# Tuning a minibinder against the toxin CbtA

The surface that this binder covers on the bacterial toxin CbtA is made from two stretches of the target chain, each part helix and part loop. It offers acidic side chains, a few hydrophobic ones, and loop backbone available for hydrogen bonding. The binder is a 64-residue minibinder that meets this patch with two helices and the loop between them.

Target sequence: MQTLPLTPQRTASSCPSPVEIWQKMLTHLLEQHYGLTLSDTPFSNEITIREHIDAGISLSDAVNFLVEKYELVRTDQPGFTTMEQSPFITPIDILRARQATGLMKRCGYKVVSDITRGKMSRLDQHH

Starting binder: SLYTKEELKERVRNYRSQAEAYELQAKQLIKYGLSNKETIARIMKEMEEPSRETIRYLKLLRQQ

Predicted structure:
Amino acid sequence: MQTLPLTPQRTASSCPSPVEIWQKMLTHLLEQHYGLTLSDTPFSNEITIREHIDAGISLSDAVNFLVEKYELVRTDQPGFTTMEQSPFITPIDILRARQATGLMKRCGYKVVSDITRGKMSRLDQHH
Amino acid sequence: SLYTKEELKERVRNYRSQAEAYELQAKQLIKYGLSNKETIARIMKEMEEPSRETIRYLKLLRQQ
């Protein structure tokens, strides 16, 4: 007689999926720098996020495509007009978002960095 | 006093530019079809504090 194998099931403390990592990062970037939510953009659709991940598109490129396409402006640059400052997300913005979301504590630096830079990870196993 | 004239001018510039950024953001969303009533209302609400602070610091500046 054999017992059934334990299926590991973690929720609150486990690493979120690549799509969930993108959702948390995009939510932070859009709110902090543009005054927008995910629902204001095509990234409200999880399929869209999955397509970007599968295409190897970095998170910064995904946001900057929106910024260019819709001529978005930053809402977090006091003292400068929109003509005087770049509207684009910078590498520093990405680093700060990784810290602020707490994702590196849940997944480790390498996993979060790889997923947000458009690299494959063990969480993104599909070919 | 708590602020020099130059510090008051800087605060006016900072809050005014912030309010103008939110206004332009709303215009861009409408222009490109990303708007809905909830989104526009939220952005207009974000403008309230920087608009109010602009007026407050302008009044302080005039008292100098």

All structures here are computed, and each reported effect reflects how a prediction model rates the interface, with nothing measured.

At the start, the binder's first helix runs along the target from Y70 to T82. Binder K31 and Y32 engage target E71, while binder Q25 and S17 form hydrogen bonds to the target's backbone. From the second helix, T39 and R42 reach target D40. Each variant mutates the best binder so far, called the reference, and is compared with it.

1. Y15→H, Q28→A and I43→F together come out ahead of the starting design in the prediction. On the second helix, I43 only grazes target G35 and L36, whereas the larger phenylalanine rests against both. A28 gives up the glutamine's hydrogen bond to the backbone of target E71, and position 15 has no lasting contact either way. Elsewhere, binder Q18 gains a hydrogen bond to the backbone of target T75, and binder S35 gains one to target D40. The credit cannot be divided, and all three mutations enter the reference.

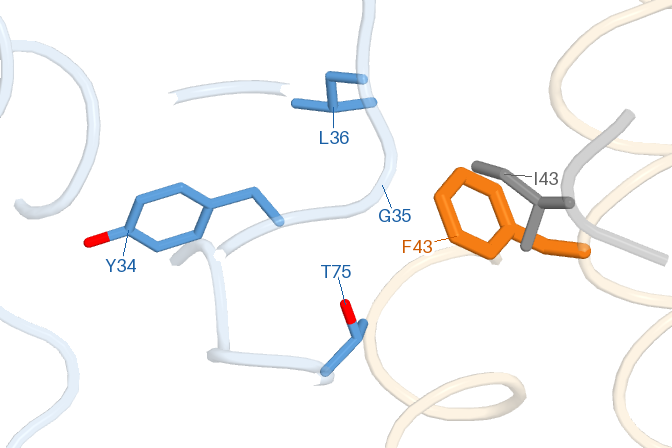
I43→F beside target Y34, G35, L36 and T75, with the old side chain in gray, the new one in orange and target residues in blue. The close-ups each come from a single predicted structure, whose polar contacts are dashed; the description keeps to bonds found in a majority of the models.

2. Q18→P with E48→G is predicted to destabilize the complex severely. The model cannot place this binder reliably, so there are no new contacts to read. In the reference, Q18 bonds to the backbone of target T75, and E48 has no regular partner on the target. Proline lacks the amide hydrogen that a helix needs and glycine makes a helix more flexible, so damage to the binder's fold is a plausible cause.

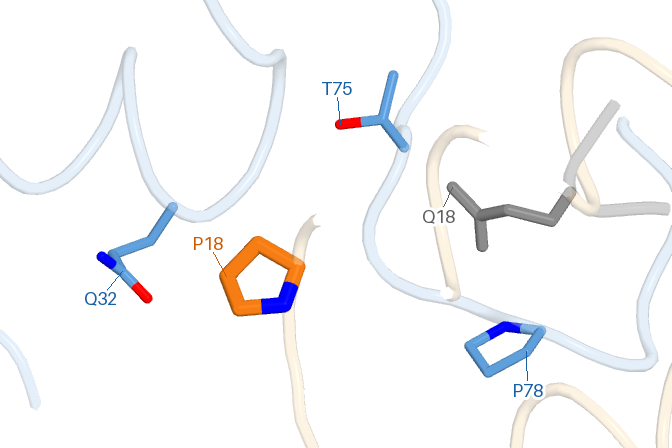
Q18→P, overlaid on the reference pose, near target Q32, T75 and P78.

3. The combination of Q18→P, S35→I and F43→L scores far below the reference. Again no trustworthy arrangement emerges. Isoleucine cannot make the serine's side-chain hydrogen bond to target D40, and leucine offers target G35 and L36 less surface than phenylalanine. The proline shared with variant 2 is the leading suspect, although it is never tested alone.

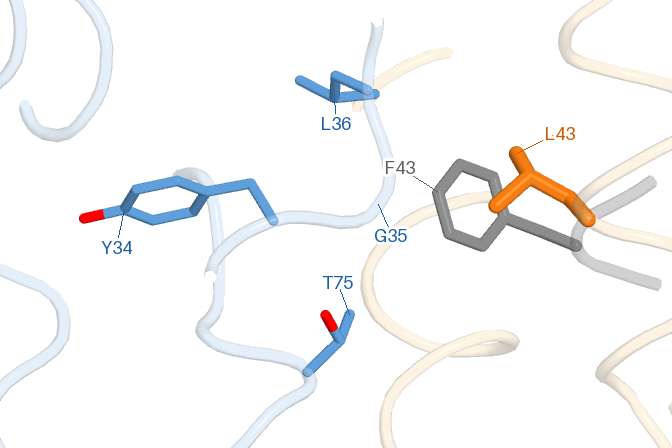
F43→L with target Y34, G35, L36 and T75.

4. With S35→G and F43→I, the modelled interaction gets stronger. In the binder's loop, the serine's contacts with target D40 give way to a hydrogen bond between the two backbones. The neighbouring binder residue, N36, now also bonds to D40 through both its backbone and its side chain, and binder Q25 settles against target T75. Glycine allows turns that other residues resist, which may let the loop fit around the aspartate. Position 43 returns to isoleucine and its light contact, so the phenylalanine's packing appears dispensable. This variant becomes the reference.

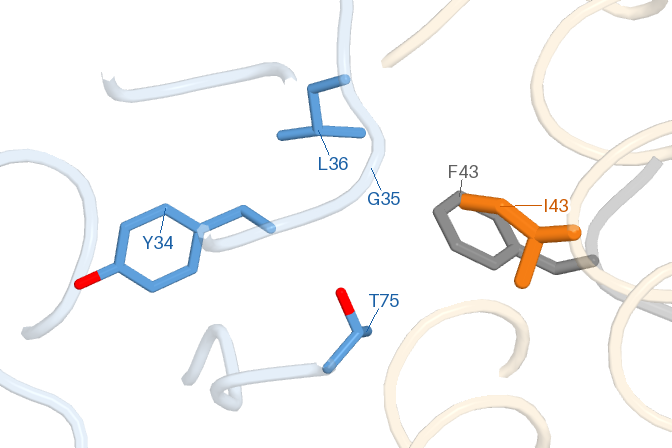
F43→I next to target Y34, G35, L36 and T75.

5. A variant carrying Q18→S, Y22→N and K27→E is expected to be a much weaker binder. The short serine loses the hydrogen bond to the backbone of target T75, and asparagine hardly reaches that threonine, where the tyrosine ring lies in the reference. Binder A21 picks up contact with T75, apparently without making up the loss. Position 27 has no persistent contact, but reversing its charge near an acidic site could add to the cost.

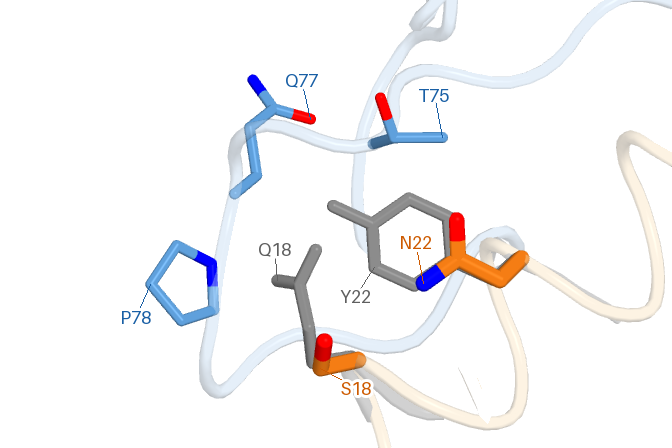
Q18→S and Y22→N near target T75, Q77 and P78.

6. K5→R, H15→A and Y22→N leave the prediction essentially unchanged, and the reference stays. Positions 5 and 15 do not engage the target before or after, while N22 again loses most of the contact with target T75. That loss is tolerated in this company, which suggests that Y22→N alone does not account for the large drop in variant 5.

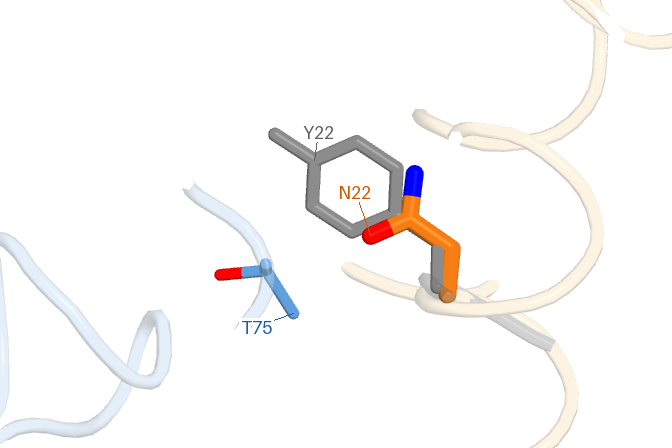
Y22→N beside target T75.

7. Y32→M, L34→Q and R42→D come out far behind in the prediction. The model finds no dependable placement, so only the old contacts offer clues. Binder Y32 lies against target Y70 and E71 and hydrogen bonds to the latter, binder L34 also covers Y70, and binder R42 bonds to the backbone of target G35. The mutations remove a ring and its hydroxyl, make a hydrophobic contact polar, and may bring a negative charge close to target D40. Any of these could contribute.

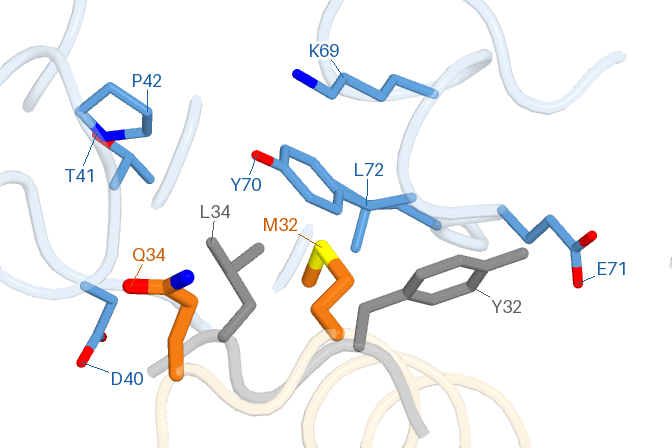
Y32→M and L34→Q, overlaid on the reference pose, with target residues including D40, P42, Y70 and E71.

8. Pairing K5→R with V12→Y makes the modelled interaction weaker. Neither position holds a contact with the target before or after, so the contacts do not explain the result. Because K5→R is also part of the neutral variant 6, suspicion leans toward the bulky tyrosine.

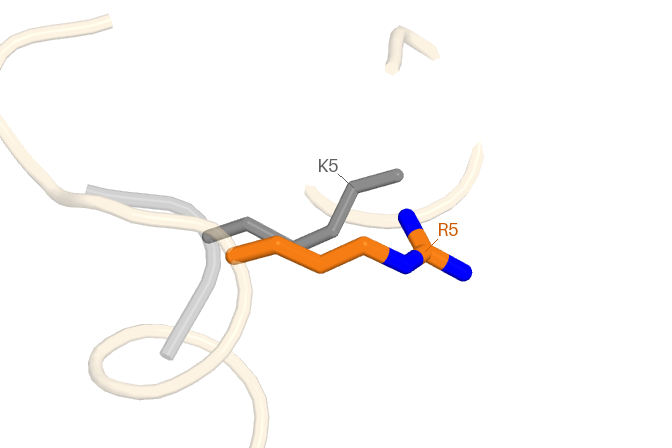
K5→R, with no target residue close enough to draw.

9. K5→R with I43→L scores above the reference. Leucine, like isoleucine, only brushes target G35 and L36, and R5 stays out of the interface. The contacts change elsewhere: binder N36 adds a hydrogen bond to target S39, while binder Q25 loses its packing against target T75. Leucine generally suits a helix better than isoleucine and may help seat the nearby loop, but its effect is not separated from the arginine's. Both mutations are carried into the new reference.

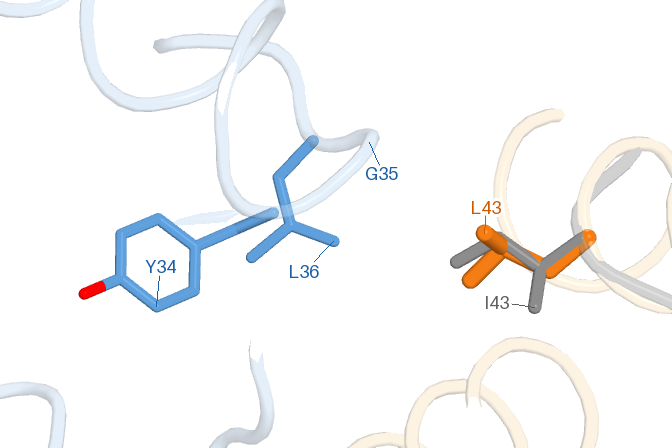
I43→L alongside target Y34, G35 and L36.

10. V12→Y and H15→A are predicted to destabilize the complex. Neither site has a steady partner on the target. Nearby, binder N14 gains contact with target P78 and a hydrogen bond to the backbone of target G79, which does not explain a decline. An effect within the first helix is possible.

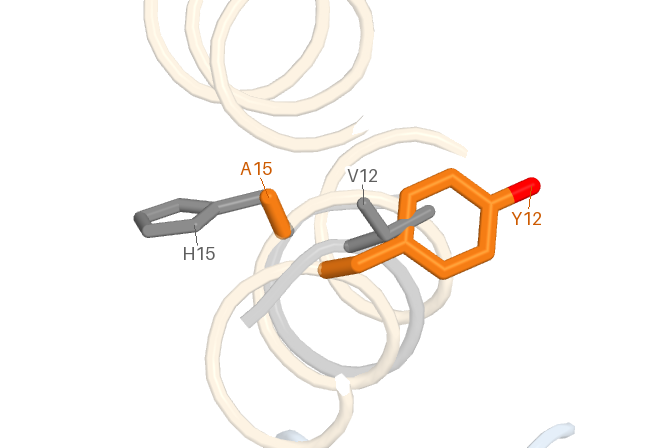
V12→Y and H15→A, with no target residue in drawing range.

11. R13→Q with N14→Q scores about level with the reference and is not kept. Glutamine at 13 lies against target G79 as arginine does, suggesting that this contact does not need a positive charge. At 14, a glancing approach to target P78 and G79 becomes firmer contact with G79, with no net benefit for the pair.

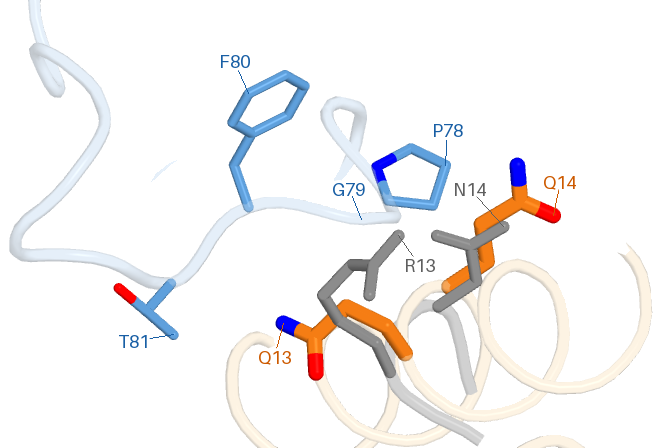
R13→Q and N14→Q by target P78, G79, F80 and T81.

12. V12→Y, H15→A and E48→G give what is expected to be a weaker binder. None of the three positions engages the target, and binder N14 gains the same contacts as in variant 10. The decline is of similar size and again unexplained by contacts. Glycine at 48 adds no obvious penalty here, which points further toward the proline in variant 2.

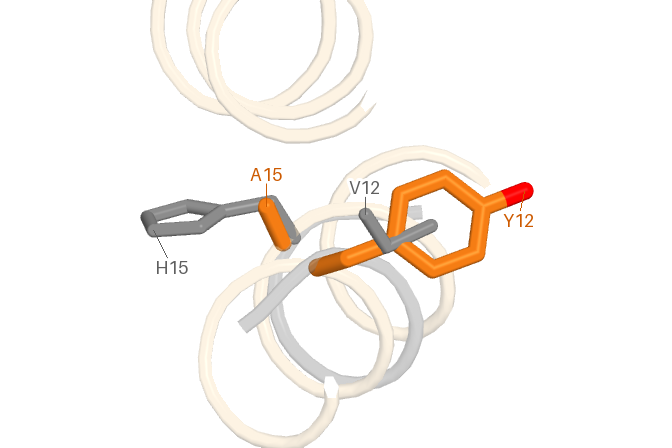
V12→Y and H15→A on the binder, with no target residue near enough to show.

13. With A21→E, K31→R and R42→K, the modelled interaction gets much weaker. The small A21 sits lightly against target V73, R74 and T75, whereas glutamate presses on target T75 and Q77 and bonds to the Q77 backbone. R31 keeps the salt bridge with target E71, but K42 loses the arginine's hydrogen bond to the backbone of target G35. That loss, or the cost of fitting a charged group into a tight space, may outweigh the added contacts.

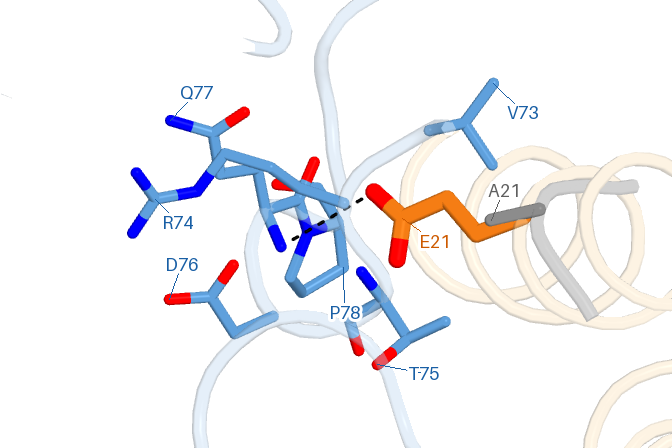
A21→E and the target segment from V73 to P78.

14. S17→Y, Y22→L and L34→Y are predicted to destabilize the complex greatly. Y17 trades the serine's hydrogen bond to target G79 for bonds to the backbone of target R74, D76 and Q77, along with broad packing that extends to Q85. Binder Y34 keeps the leucine's contact with target Y70 and adds target T41 and P42, while L22 scarcely reaches target T75. A longer list of contacts need not mean a better fit: the large rings may be accommodated only by straining the target's loop or shifting the binder.

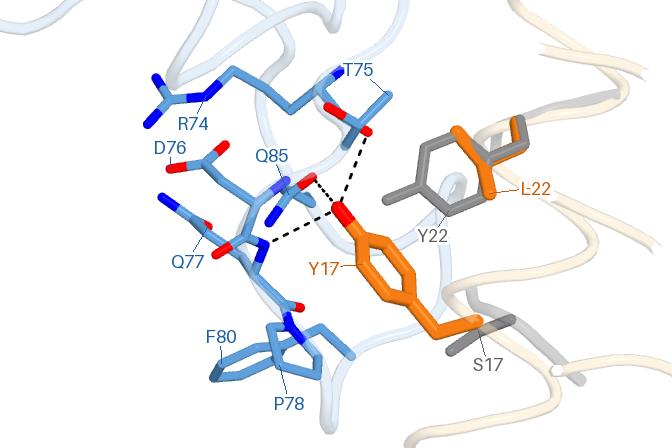
S17→Y and Y22→L among target R74 to P78, F80 and Q85.

15. V12→Y combined with Y22→N comes out behind in the prediction. Position 12 still has no target partner, and N22 gives up the ring's packing against target T75. Binder R13 loses touch with target G79, although binder N14 and A21 gain contacts along the same loop. Every variant containing Y12 has scored below its reference, which suggests that the tyrosine carries a cost of its own.

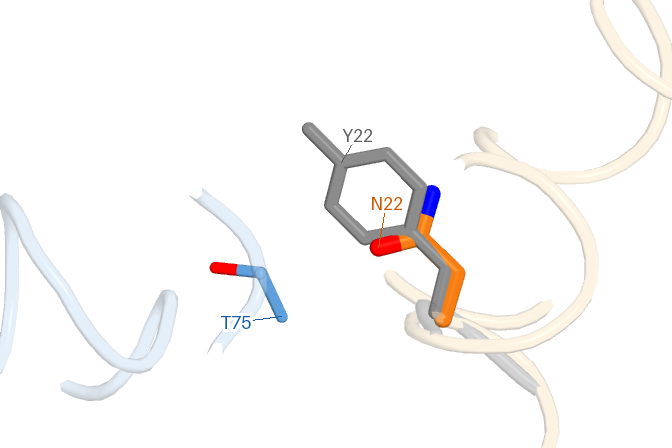
Y22→N shown with target T75.

16. H15→A together with Y22→N scores below the reference. Position 15 remains out of contact and the packing of position 22 against target T75 fades, while binder N14 and A21 make the same gains as in variant 15. These two mutations are also in the neutral variant 6, where K5→R arrives with them and position 43 is isoleucine. The arginine may offset their cost there, or the cost may depend on the rest of the sequence.

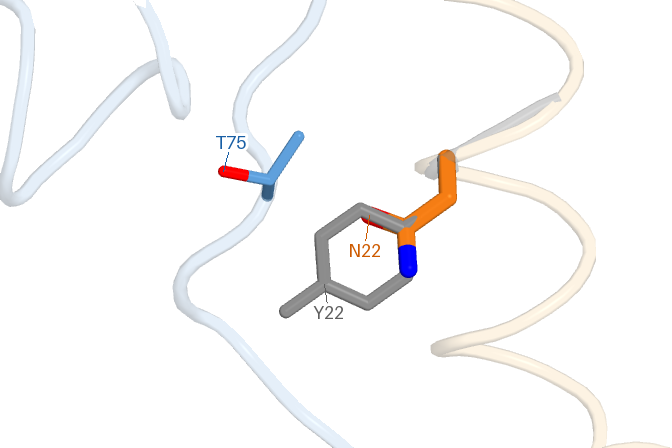
Y22→N close to target T75.

The best design overall is variant 9, which scores far above the starting binder and has a confidently predicted interface. It differs from the start by K5→R, Y15→H, Q28→A, S35→G and I43→L.

Final binder: SLYTREELKERVRNHRSQAEAYELQAKALIKYGLGNKETIARLMKEMEEPSRETIRYLKLLRQQ

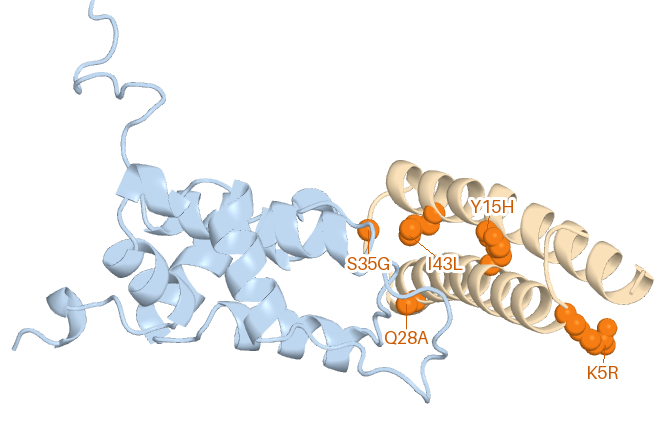
The final complex, with the target in pale blue, the binder in pale orange and the side chains that differ from the start as orange spheres.

Against this face of CbtA, the predictions favor a binder loop that offers hydrogen bonds to target S39 and D40. Glycine at binder position 35 and asparagine at 36 supply them, supported by threonine at 39. On the second helix, the favored design has an arginine at 42 that reaches the backbone of target G35, and a leucine at 43, where light hydrophobic contact seems sufficient.

Around target Y70 and E71, the favored binder has a positive charge at 31, a tyrosine at 32 and a leucine at 34, with alanine enough at 28. Binder L24 and L29 cover target V73 and L36, and binder Q25 bridges the backbones of target Y34 and V73, though these three binder positions are never varied. Along the target loop from T75 to G79, the predictions lean toward small side chains at binder positions 17 and 21, glutamine at 18 and an aromatic ring at 22.

The patterns to avoid, all inferred from combined mutations, are proline within the first helix, tyrosine at 12, bulk at 17, acidic side chains at 21, 27 or 42, and loss of the tyrosine and leucine that cover target Y70. The predictions favor a close fit to the target's backbone and acidic side chains over simply touching more of its surface.